Mutating a minibinder against a Streptomyces DUF3168 domain-containing protein

The target is a DUF3168 domain-containing protein from Streptomyces, with this sequence: MSTEQRPTHVSVQLTDCARDDAQAVFAALGRAFPLVVEPAGHGAGATDGRPTVWSTTVDVARSGGHVDGGPLTGAVIADLSGGYQAVGKVREALEECFHAEDKGSASGDQEMEIRLRITPRD

The starting binder is: QKYNVVFVGGKNGGPLSREEYKYPRKELKRWLRRLKRFYKKKKEPWLKDAIDITEALLRVAEEKLAQ

The two are predicted to dock like this:
């Protein structure tokens, strides 16, 4: 019998940002949720002018501790997909480190999609 | 392809092995299906961008599994 999908998984995609800013966002997520590992030496982005997308999945069932991320130099676009409560937990973790502005949302019966624009905190 | 794609994470904390792409492929297919359903209901530009991004990620995951 197949393992059922976990309602605590949130898919995360980062775009429209510098590599160091993507690393800062993933560092914050990795401290909050232990399944995320920091990108190290992953794709150079922009080496041939193409924009880079970073993708991972986090599991919010296990909280790691205090969320702390590095500083941002600019904006990061984050697309989150998952169950309502799980997406809310990821959003809350990001808001502890950064300012997050809603740029769009769509929702169905059990799952939602949200786009955030993440910027440095004041 | 239009994007440089980076998958972050793996069970060992390093680059994903070929077999580890099975999970993100499954998740990306589910995600793409939802995005397309939402886009049919309301043609918001951000949803179109998300679909394009998700298709690029799925293509890479499928290429990795085929190697």
């Amino acid at each position: 019998m197949s393992t059922e999908q976990r309602p605590t998984h949130v898919s995360v995609q980062l775009t429209d940002c510098a590599r160091d800013d993507a690393q800062a966002v993933f560092a914050a997520l990795g401290r909050a949720f232990p399944l995320v590992v920091e990108p190290a030496g992953h794709g150079a982005g922009a080496t041939d002018g193409r924009p880079t997308v970073w993708s991972t999945t986090v599991d919010v069932a296990r909280s790691g501790g205090h969320v702390d991320g590095g500083p941002l130099t600019g904006a990061v676009i984050a697309d989150l997909s998952g169950g309502y409560q799980a997406v809310g937990k990821v959003r809350e973790a990001l808001e502890e480190c950064f300012h997050a502005e809603d740029k769009g949302s769509a929702s169905g019966d059990q799952e939602m999609e949200i786009r955030l624009r993440i910027t440095p905190r004041d | 392809q239009k994007y440089n794609v980076v998958f972050v994470g793996g069970k060992n904390g390093g680059p994903l092995s070929r077999e580890e792409y099975k999970y993100p492929r499954k998740e990306l297919k589910r995600w793409l299906r939802r995005l397309k359903r939402f886009y049919k209901k309301k043609k918001e530009p951000w949803l179109k961008d998300a679909i394009d991004i998700t298709e690029a990620l799925l293509r890479v995951a499928e290429e990795k599994l085929a190697q």

Nothing here comes from measurement: every structure and outcome is a computed prediction.

The first step mutates the binder with V6F, W31H and W46D. This variant is predicted to bind far more weakly than the starting design, which remains the incumbent. In the incumbent, V6 pairs its backbone with a target strand at V53 and S55, W31 covers the target's sheet around S81 and E113, and W46 lies against target G104, S105, E113 and R115. The variant cannot be placed reliably on the target, and no single mutation can be blamed.

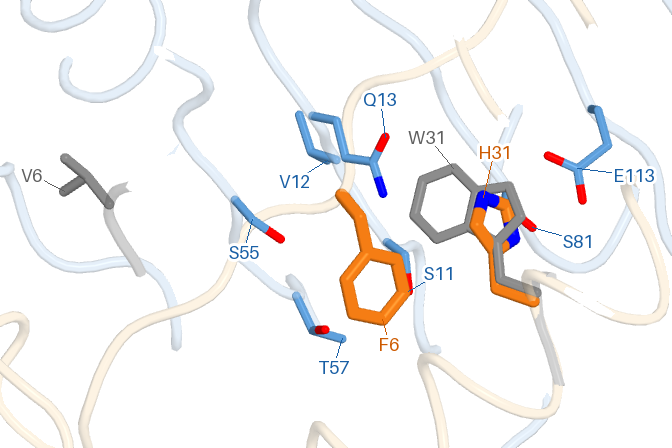
V6F and W31H are laid onto the incumbent's pose near target S55, S81 and E113, with old side chains gray, new ones orange and target residues blue. Dashes in these pictures mark polar contacts in a single prediction; only those that persist from model to model count as bonds in the text.

Next comes W46Q alone. Binding is expected to fall sharply, and again no dependable complex emerges. The broad tryptophan ring on the binder's second helix probably covers the target surface near G104 and R115 in a way that a smaller, polar side chain cannot.

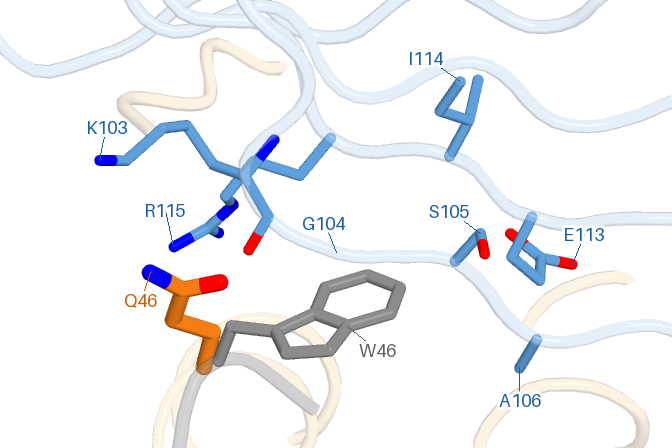
W46Q is overlaid on the incumbent's pose beside target G104, S105, E113 and R115.

With F38I, the binder is expected to bind about as tightly, so the incumbent stays. F38, on the first helix, touches target A106, S107, G108 and E113, while isoleucine reaches only A106. The ring's wider coverage seems to add little.

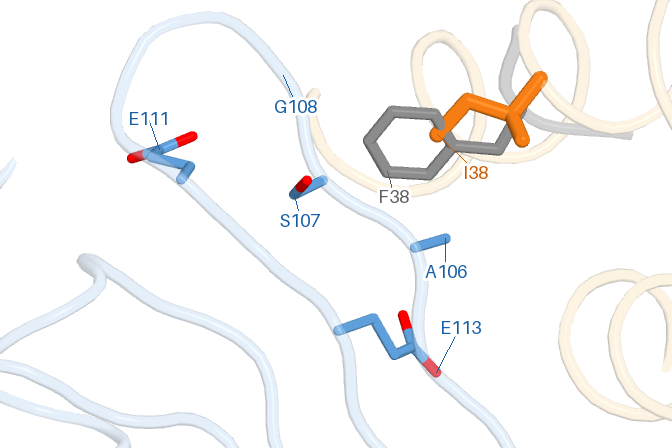
F38I is shown with target A106, S107, G108 and E113.

In predicted binding, the L57Y variant is impaired. Tyrosine keeps leucine's contacts from the second helix to target Q13, V53 and S55, and adds hydrogen bonds to the target backbone from V53 to S55. However, binder Q1, F7 and W31 lose contacts, suggesting that the larger ring shifts the fit elsewhere.

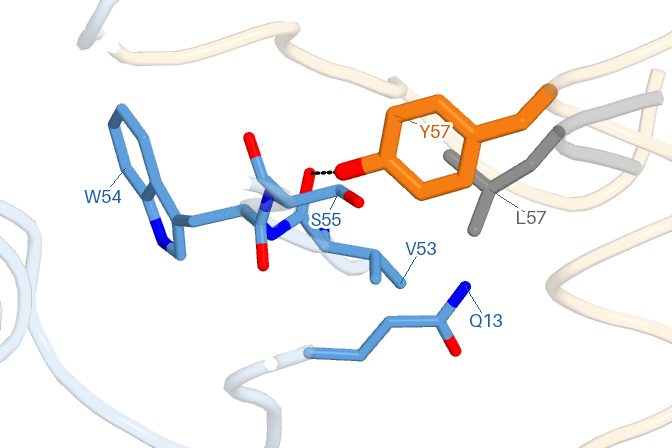
L57Y is shown with target Q13, V53, W54 and S55.

The binder bearing Y23F, F38Y and D49Q is predicted to outperform the incumbent, and replaces it. Position 23, on the first helix, trades a hydrogen bond to target H9 for packing against target T3, E4 and T57. Y38 adds a hydrogen bond to the backbone of target G108, and Q49 meets target R115 with a hydrogen bond in place of a salt bridge. The credit belongs to the set, and all three carry forward.

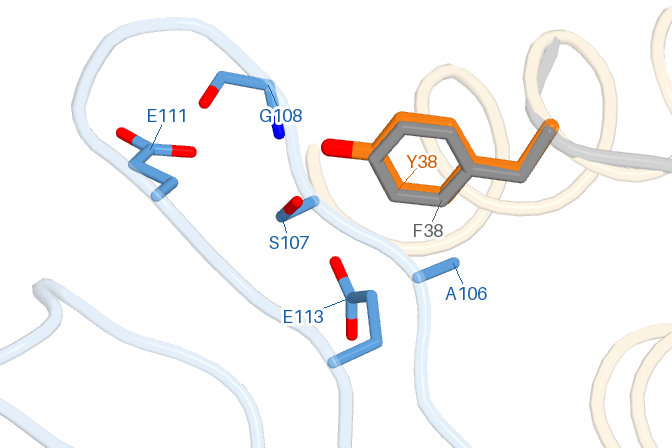
F38Y is shown with target A106, S107, G108 and E113.

The binder bearing W31R is modelled to engage the target more tightly, and becomes the incumbent. Tryptophan spreads over the target's sheet and hydrogen-bonds to its E113. Arginine covers less, but forms a salt bridge with target E113 and a hydrogen bond with Q13 while still touching S81. A long, positive hydrogen-bond donor plausibly suits this polar, acidic patch.

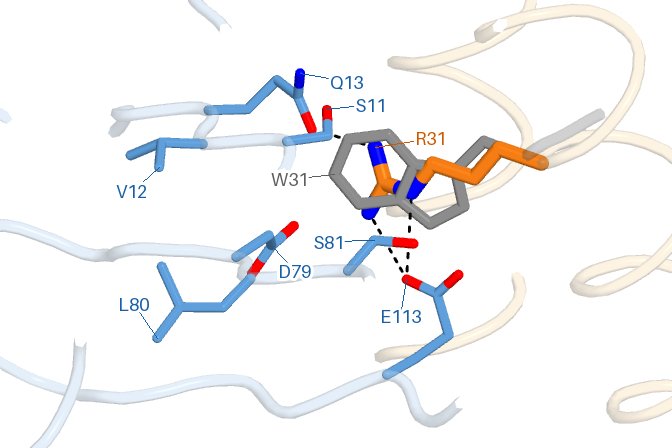
W31R is shown with target Q13, D79, S81 and E113.

The variant with V5I, Y38G and Q49K is predicted to show weaker binding than the incumbent. I5 sits closer against target V53, but glycine gives up all of Y38's steady contacts, including A106 on the target. K49 loses the hydrogen bond to target R115 and brings a like charge near it. Either loss could matter, as could glycine's tendency to loosen a helix.

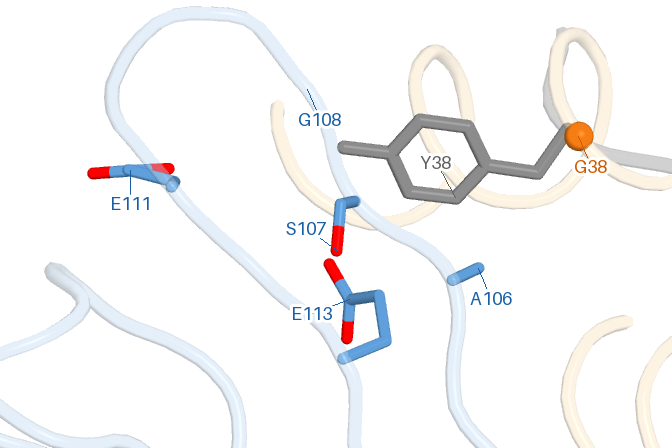
Y38G is shown with target A106, G108, E111 and E113.

Once P15L, R31D and R34N are introduced, binding is expected to drop steeply, and the binder's placement becomes uncertain. P15 is a loop residue without lasting target contact, whereas R31 forms a salt bridge to target E113, and R34 to both E111 and E113. Removing both positive charges from this acidic patch is a likely cause, though the step does not isolate it.

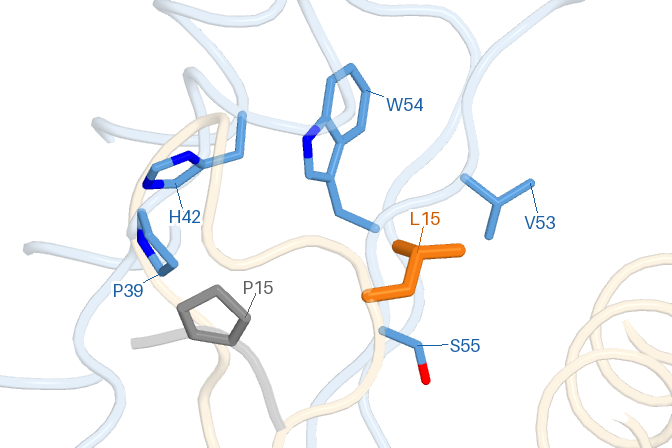
P15L is overlaid on the incumbent's pose with target P39, H42 and W54.

With Q1R, E27I and Y38N, the binder is expected to bind about as tightly, and the incumbent holds. Position 1 only grazes target R50 either way. I27 exchanges a hydrogen bond to target T57 for contact with Q5, and N38 keeps only target A106. A new salt bridge from binder R31 to target D79 may offset the losses.

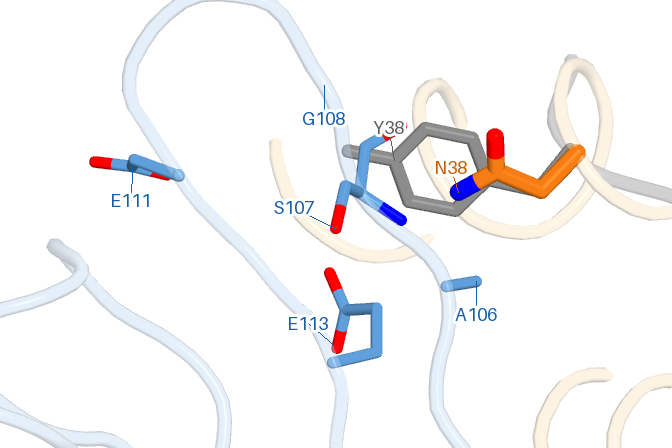
Y38N is shown with target A106, S107, G108 and E111.

In predicted binding, the variant with Y3R, E27Q and L57H is severely impaired. Y3 rests against target P51 and V53 and makes a backbone hydrogen bond to R50, while R3 hardly engages, perhaps repelled by that target arginine. Q27 moves from target T57 to Q5. H57 keeps leucine's neighbours and hydrogen-bonds to target Q13, but its polarity may be unwelcome beside target V53.

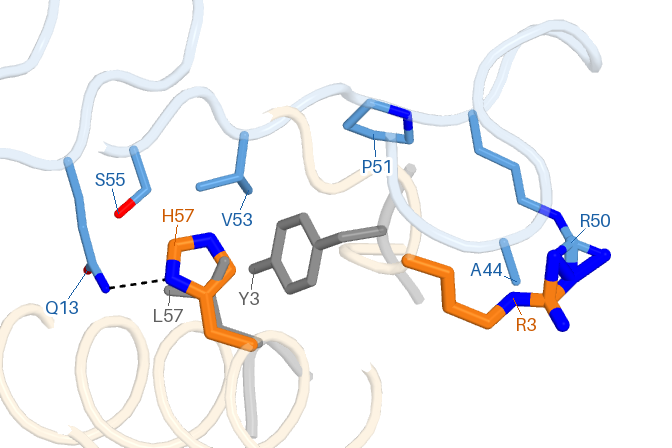
L57H and Y3R are shown with target Q13, R50, P51 and V53.

The binder bearing Y3A, R31K and R34K is predicted to underperform the incumbent. A3 retains only target P51. K31 lacks the salt bridge to target E113, and K34 keeps its salt bridges but drops the hydrogen bond to target S81. Charge alone may not replace arginine's geometry, although the missing tyrosine could equally explain the result.

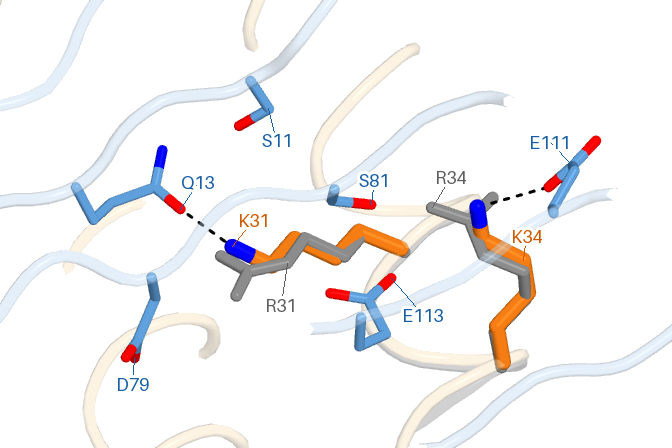
R31K and R34K are shown with target Q13, S81, E111 and E113.

The binder bearing L47I is modelled to engage the target about as tightly as the incumbent, which stays. Leucine, on the second helix, leans on target A106, whereas isoleucine merely brushes it. This contact appears to contribute little.

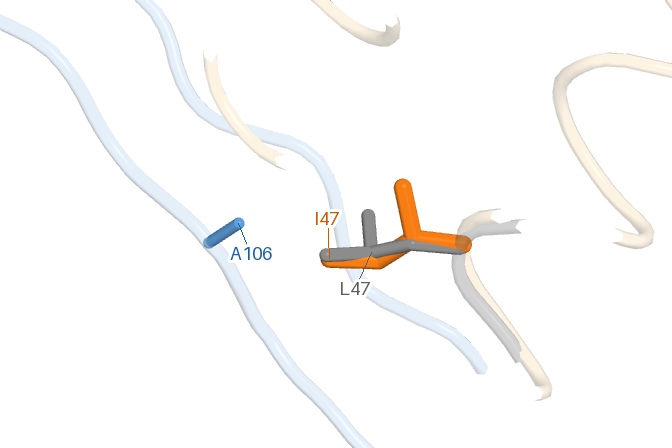
L47I is shown with target A106.

The variant with V6I, R31E and I53V is predicted to bind far more weakly. It enlarges the strand residue facing target G43 and W54, reverses the charge beside target E113, and shortens the side chain touching target V53. No reliable complex is obtained, so the contacts cannot tell us which change matters.

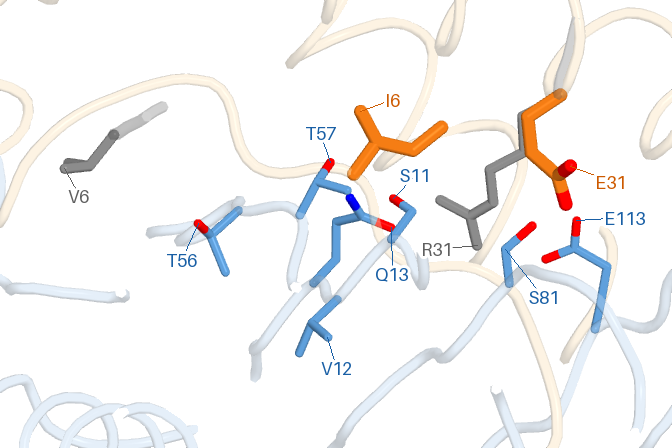
V6I and R31E are overlaid on the incumbent's pose with target Q13, T56, S81 and E113.

Once R34L, A50T and I53W are introduced, binding is expected to stay roughly level, and the incumbent is kept. L34 forfeits the salt bridges to target E111 and E113. Meanwhile T50 hydrogen-bonds to target D79 and R115, which alanine scarcely reaches, and position 53 shifts from target V53 to T15 and R115. Gains on the second helix may balance losses on the first.

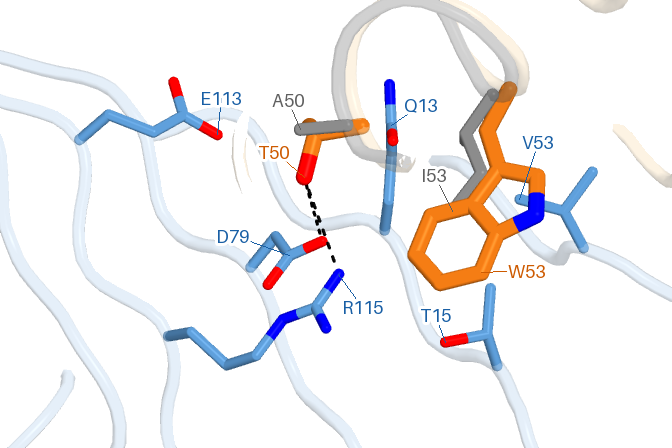
I53W and A50T are shown with target T15, V53, D79 and R115.

With E27Q, R31E and L57I, the binder is expected to bind about as tightly, leaving the incumbent in place. Q27 keeps the hydrogen bond to target T57, and I57 preserves leucine's contacts. E31 loses the salt bridge and sits near the like charge of target E113, but hydrogen-bonds to target S11. The contacts do not fully explain this tolerance, which cautions against blaming earlier losses on an acidic residue 31 alone.

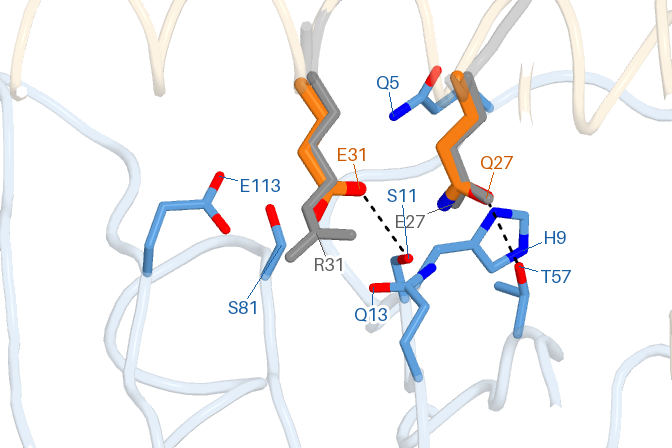
R31E and E27Q are shown with target Q5, S11, T57 and E113.

In predicted binding, the variant with E27N, R30K and Y38N is essentially unchanged, and it is not adopted. N27 hydrogen-bonds to target Q5 instead of T57, and K30 loses the salt bridge to target E111. N38 covers less than tyrosine but keeps target A106 and bonds to the S107 backbone. A new backbone hydrogen bond between binder G13 and target E38 may compensate.

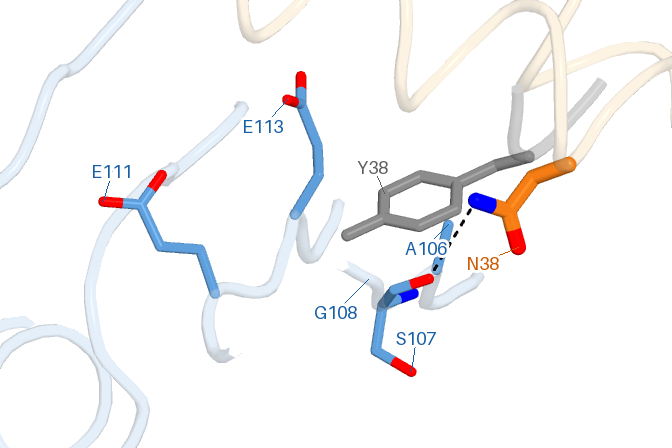
Y38N is shown with target A106, S107, G108 and E113.

The binder bearing L47Y is predicted to underperform the incumbent. Tyrosine keeps the contact with target A106 and adds a hydrogen bond to the S105 backbone, yet binder E27, Y38 and L57 lose packing against target T57, G108 and V53, respectively. As with L57Y, a local gain seems to disturb the wider fit.

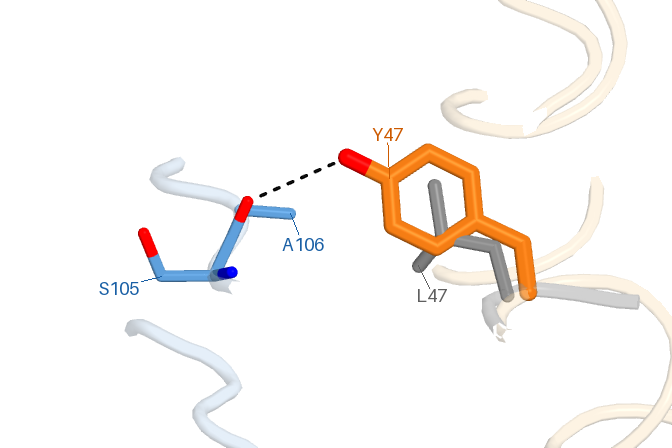
L47Y is shown with target S105 and A106.

The best design overall carries Y23F, W31R, F38Y and D49Q, and is predicted to bind far better than the start, with a confidently modelled interface. Its sequence is: QKYNVVFVGGKNGGPLSREEYKFPRKELKRRLRRLKRYYKKKKEPWLKQAIDITEALLRVAEEKLAQ

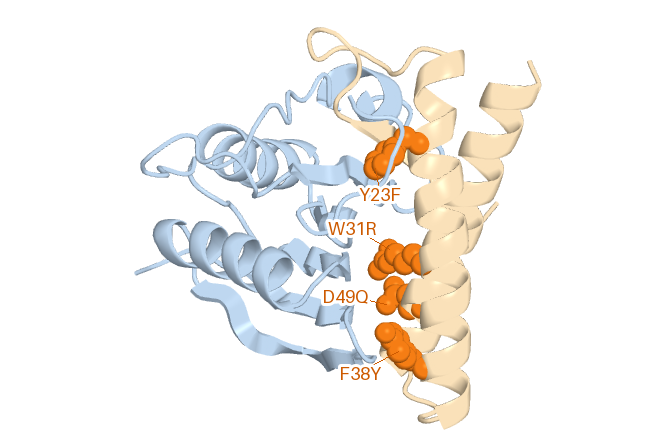
The final complex shows the target in pale blue and the binder in pale orange, with the Y23F, W31R, F38Y and D49Q side chains as orange spheres.

For this target, the predictions favor a binder strand, here N4, V6 and V8, paired with the target backbone from P51 to S55, with Y3 alongside and an aliphatic residue at binder position 57 over target V53. They strongly favor keeping tryptophan at binder position 46. Facing the acidic target residues E111 and E113, they favor arginines at 30, 31 and 34, although only R31 is shown to help by itself, and each can be replaced in some combination. Binder F23, Y38 and Q49 are favored as a group, and position 38 tolerates smaller side chains that still reach target A106.

The predictions disfavor a small polar residue at binder position 46 and tyrosine at 47 or 57, even where it adds hydrogen bonds. Less certainly, because these mutations come in combinations, they disfavor replacing Y3, enlarging V6, putting glycine at 38 or histidine at 57, and removing R31 and R34 together.